The target was the HypC/HybG/HupF family hydrogenase formation chaperone from Spartinivicinus.

Target sequence: MCLGIPAKIIAITDLANSLALAETAGVQRQVSVAMLTLKGKTIESLVGEWVLLHVGFAMALINQEEADRALDLLAQMDPDSQ

Starting binder sequence: GSSEEDDEEIERLLEEILDLSEEIIDRFLEKHGLSEEDAREFFGSDSLEEFKKRYREGAKRFAKTLRERNPEAAREYLELWRDFLRRVLQ

Predicted starting complex, target first:
């Protein structure tokens, strides 16, 4: 179970149910972006944005620099990521 | 030593992250007028309380794994996590 993983939204897969395709390090997964509407963002505007995933849900928007920093720290804690 | 101080700070950070995450979930449900039954469909659990329990347990296990691998990196990562969640609530 991975919590707090940064991912990039690459497509909206189901607008009505707020589902999107997210990618981390080449691995794609379908995630819910419904909770990001708290800040008034349209679902369509999320394509190209980075998010922080919690158990299949996007909980926060982050920028590219923040995503890179988070991924770097995760790599420091993963022996396979050299 | 310093790993004990990192462990204590990691626990404090994790509790704050969990409280923030639950608040975000609660505000989402309230904003959209969603019931506990609706939360079951969104979160794949028998109840909102069951989802929150699984989320807390999973986060604690994940944080423990990170702390065992590299406690300084784990602390910095959890600080980023907390800051991201705080921003959602602002």
């Amino acid at each position: 179970m991975c919590l707090g993983i940064p991912a990039k939204i690459i497509a909206i897969t189901d607008l009505a149910n707020s589902l999107a395709l997210a990618e981390t390090a080449g691995v794609q997964r379908q995630v819910s972006v419904a909770m990001l509407t708290l800040k008034g963002k349209t679902i369509e505007s999320l394509v190209g944005e980075w998010v922080l995933l919690h158990v299949g849900f996007a909980m926060a928007l982050i920028n590219q620099e923040e995503a890179d920093r988070a991924l770097d720290l995760l790599a420091q804690m993963d022996p396979d990521s050299q | 030593g310093s790993s004990e101080e990192d462990d204590e700070e990691i626990e404090r950070l994790l509790e704050e992250i969990l409280d923030l995450s639950e608040e975000i979930i609660d505000r989402f449900l309230e904003k959209h007028g969603l019931s506990e039954e609706d939360a079951r469909e969104f979160f794949g659990s028998d109840s909102l309380e069951e989802f929150k329990k699984r989320y807390r347990e999973g986060a604690k296990r994940f944080a423990k794994t990170l702390r065992e691998r590299n406690p300084e990196a784990a602390r910095e990562y959890l600080e980023l996590w907390r800051d991201f969640l705080r921003r959602v609530l602002q």

All structures, and all gains, losses and neutral effects described here, were computed rather than measured.

## Trial 1

The binder substitutions A74M and Q90R left the predicted interaction essentially undisturbed. Met74 packed against target Met77, which alanine had only grazed, and Arg90 formed a backbone hydrogen bond with target Lys39. Losses elsewhere, including the hydrogen bond from binder Trp81 to target His54, may have offset these gains. The starting design remained the template, meaning the best design so far.

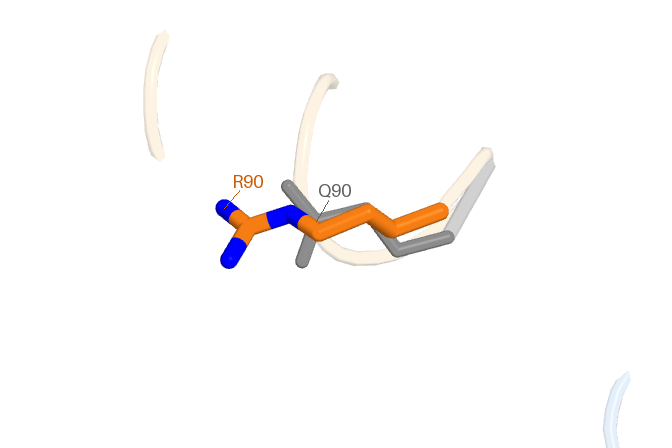
Q90R is shown with no target residue close enough to draw; in the close-ups, old side chains are gray, new ones orange and target residues blue. These views use one predicted model apiece and draw its polar contacts as dashes; some don't hold up in repeat predictions, and the text doesn't count them.

## Trial 2

With F28L and N70H, predicted affinity fell. In helix 1, Phe28 had covered target Ala34, Met35 and Leu38, whereas the smaller leucine reached only Met35 and Met59. Loop residue His70 packed against target Gln76, but binder Lys31 and His32 lost their hydrogen bonds to target Thr37. Poorer coverage by helix 1 was a plausible cause, although neither substitution was tested alone. Both were discarded.

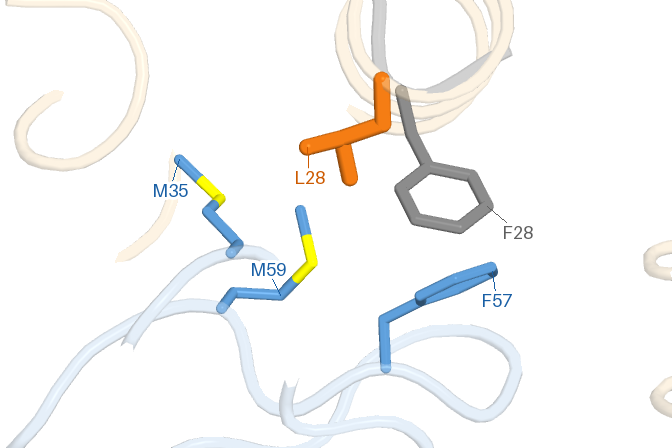
F28L is shown with target Met35, Phe57 and Met59, with the old binder superposed on the new pose.

## Trial 3

Compared with the template, K31R was predicted to bind about equally well. Arginine preserved the packing against target Leu38 but lacked lysine's hydrogen bonds to the backbone of target Thr37 and Leu38, suggesting that those bonds contributed little. Lys31 was retained.

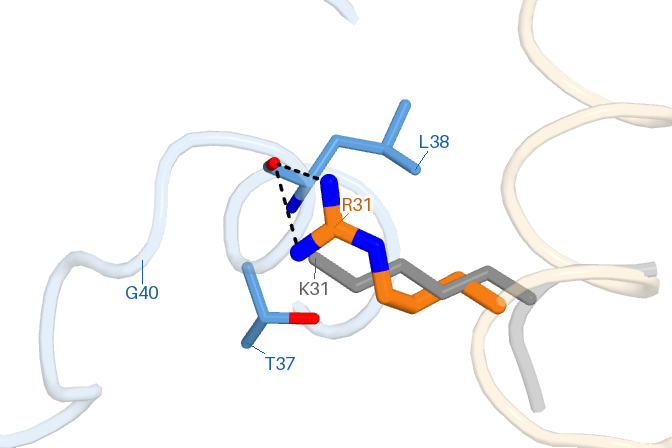
K31R is shown with target Thr37, Leu38 and Gly40.

## Trial 4

Put simply, N70Q and Y77L left the modelled binder holding the target much as before. Gln70 packed against target Met77. In helix 4, Leu77 lost tyrosine's hydrogen bonds to the backbone of target Leu3 and Gly4, but kept its contacts with target Ala70, Leu73, Leu74 and Met77. That nonpolar packing may have been enough, perhaps helped by a new hydrogen bond from binder Trp81 to target Gly4. The template was unchanged.

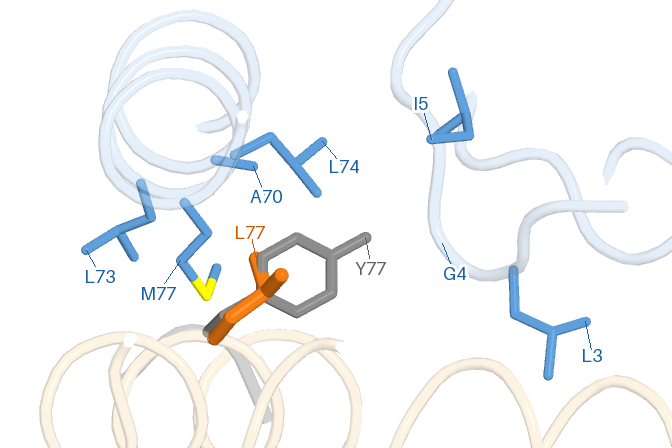
Y77L is shown with target Leu3, Gly4, Ile5, Ala70, Leu73, Leu74 and Met77.

## Trial 5

What Y77K produced was far weaker predicted binding. No reliable pose emerged, so the lysine's contacts could not be assigned. Since leucine had been tolerated here, the likely difficulty was placing a charge among target Ala70, Leu73, Leu74 and Met77, more than losing the tyrosine hydroxyl. Tyr77 was kept.

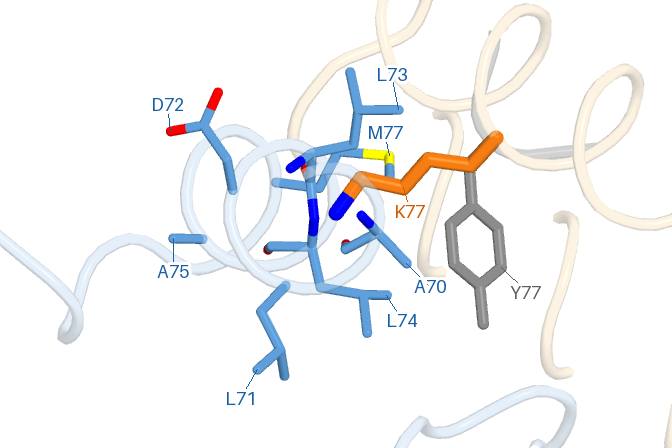
Y77K is shown superposed on the earlier design's pose, with target Ala70 through Ala75 and Met77.

## Trial 6

With A59N and R69I applied to helix 3, binding was expected to be maintained. Asn59 made fuller contact with target Leu3 than alanine had. Ile69 could not reproduce arginine's hydrogen bond to the backbone of target Met77, but still packed against target Met77 and Pro79. Neither substitution was adopted.

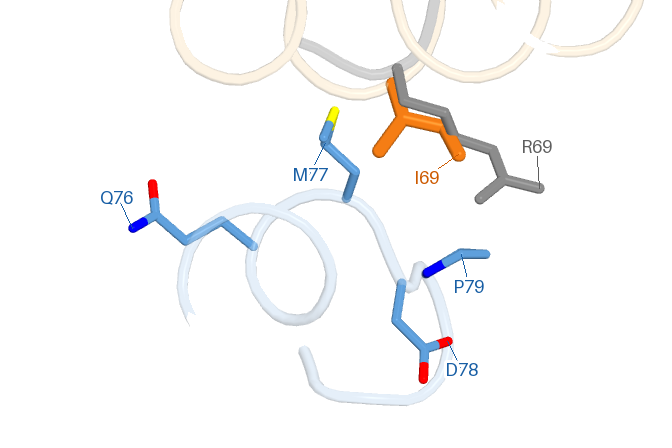
R69I is shown with target Gln76, Met77, Asp78 and Pro79.

## Trial 7

Following I25P and L85M, the computed interaction was largely undisturbed. Both positions were marginal before and after: residue 25 only brushed target Met35 and Met59, while residue 85 exchanged slight contact with target His54 and Met59 for slight contact with Leu52. Proline usually strains a helix, but no penalty was evident for this pair. The template stood.

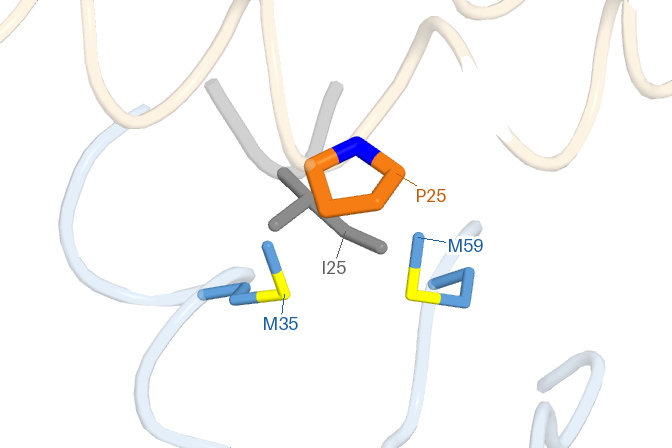
I25P is shown with target Met35 and Met59.

## Trial 8

For A59S and R69E, predicted affinity was flat. Ser59 packed against target Leu3, and Glu69 lay against target Met77 and Pro79 without the original backbone hydrogen bond. The tolerance of arginine, isoleucine and glutamate suggested that charge mattered little at binder position 69. Neither substitution was carried forward.

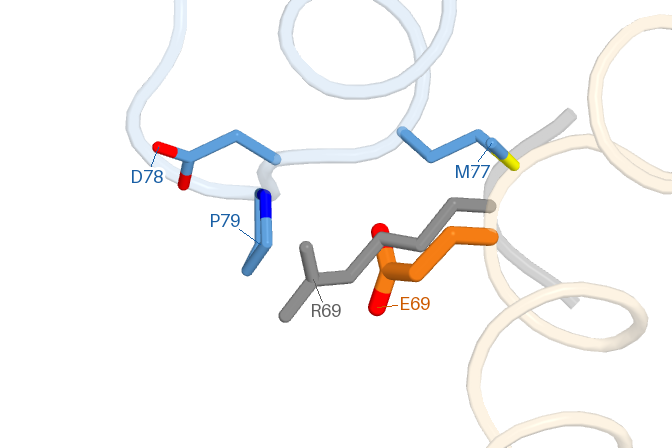
R69E is shown with target Met77, Asp78 and Pro79.

## Trial 9

Relative to the template, F28Y with V88Q was predicted to bind better. Tyr28 preserved the aromatic packing on target Ala34, Met35 and Leu38. In helix 4, Gln88 kept valine's contact with target Ala60, and its amide added a hydrogen bond to the backbone of target Leu61. Binder Ile24 and Arg27 gained packing on target Met35 and Leu38, respectively, although hydrogen bonds to target Thr37 and His54 were lost. The benefit could not be assigned to either substitution, and both entered the template.

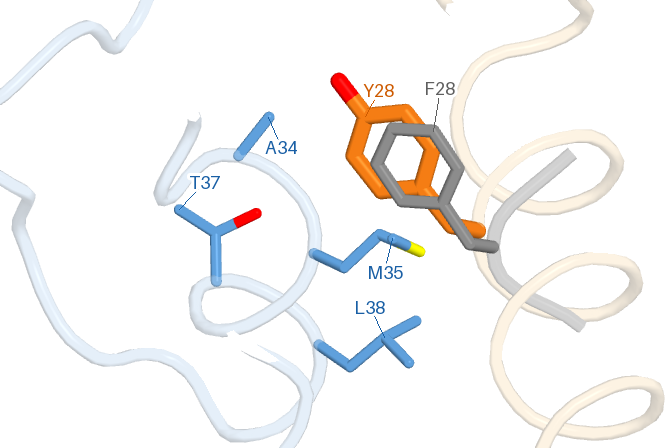
F28Y is shown with target Ala34, Met35, Thr37 and Leu38.

## Trial 10

In short, A74Q and L80F loosened the binder's predicted hold on the target. Gln74, like alanine, scarcely reached target Met77. In helix 4, Leu80 had packed against target Arg69 and Leu73, whereas Phe80 lay against target Glu66, Arg69 and Ala70. Despite gains elsewhere, helix 1 lost packing on target Met35 and Leu38, so the bulkier ring may have shifted the binder unfavorably. The pair was rejected.

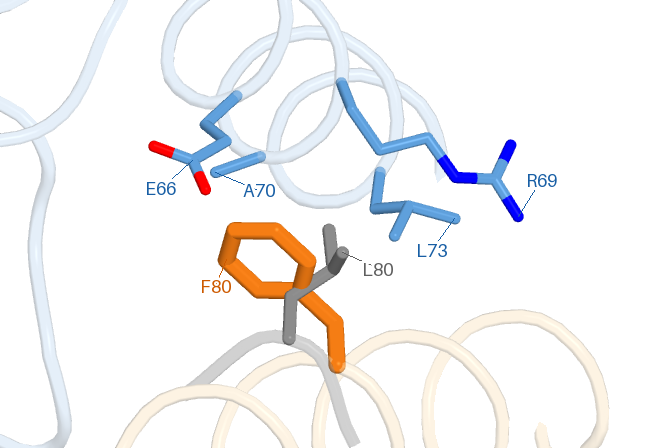
L80F is shown with target Glu66, Arg69, Ala70 and Leu73.

## Trial 11

The result of W81M was tighter predicted binding. In helix 4, Trp81 had packed against target Gly4, Leu52 and His54, and methionine retained the first two contacts. Because no contact was gained and others were lost, the contacts did not explain the improvement. A flexible nonpolar chain may simply have fitted better than the rigid indole. Met81 joined the template.

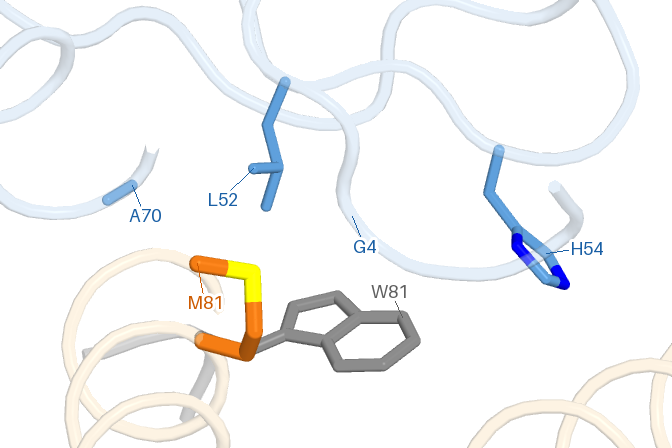
W81M is shown with target Gly4, Leu52, His54 and Ala70.

## Trial 12

Once R27Q and E76D were introduced, modelled binding stayed at about the same level. Gln27 packed against target Leu38 as arginine had. The shorter Asp76 still touched target Leu73 but lost the salt bridge to target Arg69, suggesting that this ion pair was dispensable. The template was retained.

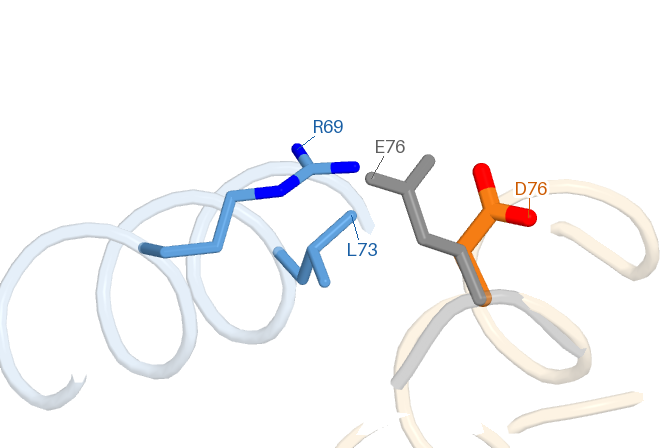
E76D is shown with target Arg69 and Leu73.

## Trial 13

F62L left the predicted interaction about as strong as before. In helix 3, Phe62 had packed against target Leu3, while leucine touched target Met1, Cys2 and Leu3. An aromatic ring thus seemed unnecessary beside the target's N-terminus, but the wider contact brought no advantage, and Phe62 stayed.

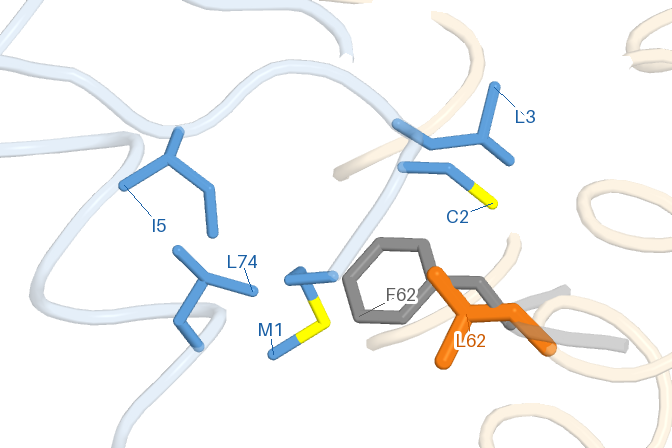
F62L is shown with target Met1, Cys2, Leu3, Ile5 and Leu74.

## Trial 14

With Y55L and F84A, predicted affinity rose. In helix 3, Leu55 exchanged tyrosine's contacts with target His54 and Val55 for nonpolar packing on target Leu3. In helix 4, Ala84 largely gave up phenylalanine's packing on target Leu52, Ile62 and Glu66. Binder Phe42 now reached target Ser32, and binder Leu80 traded target Leu73 for Glu66 and Ala70. Removing two rings may have let the helices settle differently, although the separate effects were unknown. Binder Gln88 lost its hydrogen bond to target Leu61, so that bond appeared inessential. Both substitutions entered the template.

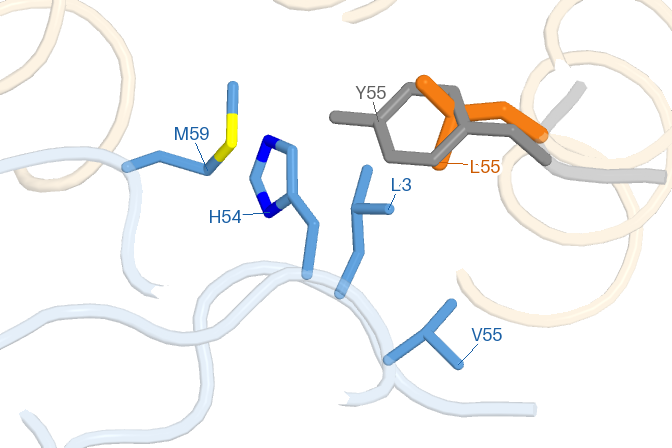
Y55L is shown with target Leu3, His54, Val55 and Met59.

## Trial 15

Against the updated template, K31R was predicted to bind equally well. This time arginine reproduced both lysine's packing on target Leu38 and its hydrogen bond to that residue's backbone. The two long, basic side chains appeared interchangeable, and Lys31 remained.

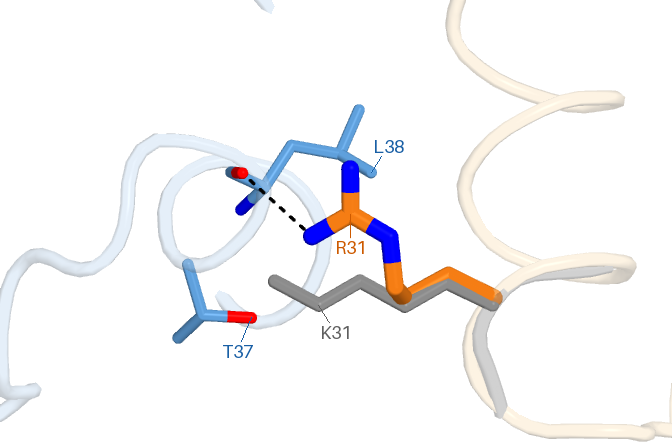
K31R is shown with target Thr37 and Leu38.

## Trial 16

Simply stated, I25V and A73P made the modelled binder adhere less tightly. Val25 kept the contact with target Met35 and Pro73 that with target Met77, while binder Phe42 lost target Ser32 and binder Gln88 gained a hydrogen bond to the backbone of target Met35. These contacts did not clearly explain the decline. Proline, which lacks a backbone amide hydrogen, may have disturbed helix 4, but it was not tested alone. Both substitutions were discarded.

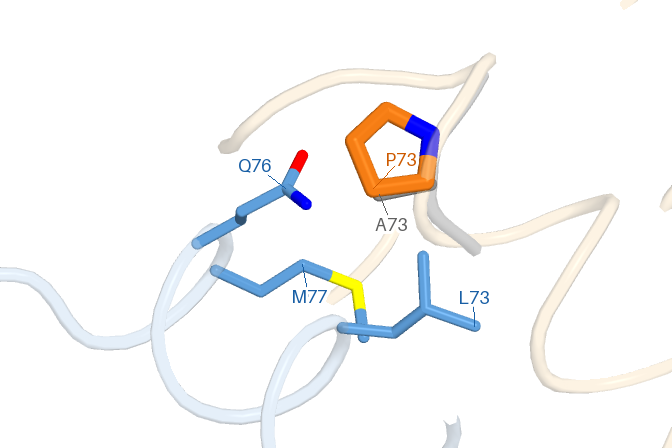
A73P is shown with target Leu73, Gln76 and Met77.

## Final design

The best design came from trial 14 and carried F28Y, Y55L, W81M, F84A and V88Q. It was predicted to bind far better than the starting design, with a confidently modelled interface.

Final binder sequence: GSSEEDDEEIERLLEEILDLSEEIIDRYLEKHGLSEEDAREFFGSDSLEEFKKRLREGAKRFAKTLRERNPEAAREYLELMRDALRRQLQ

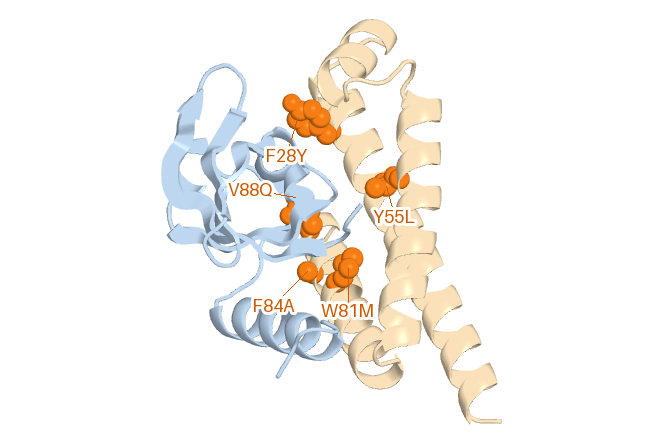
The final complex is shown with the target in pale blue, the binder in pale orange and the side chains that differ from the start as orange spheres.

The predictions favored a largely nonpolar interface centered on helix 4. Binder position 77 needed a hydrophobic side chain, tyrosine or leucine, against target Ala70, Leu73, Leu74 and Met77. Nearby, the best combination was leucine at 80, flexible methionine at 81 against target Gly4 and Leu52, alanine at 84 and glutamine at 88. On helix 1, the predictions favored an aromatic residue at 28 over target Ala34 and Met35, with lysine or arginine at 31 beside target Leu38. Binder Leu55 and either phenylalanine or leucine at 62 covered target Leu3, while binder Phe42, Phe43 and Phe51, none of which was varied, packed against target Phe57.

The clearest feature to avoid was lysine, and by inference other charges, at binder position 77. Leucine at 28, phenylalanine at 80 and proline at 73 were also suspect, although each was tested only in a pair. Overall, the predictions favored well-fitted packing over added bulk or the preservation of any single hydrogen bond or salt bridge.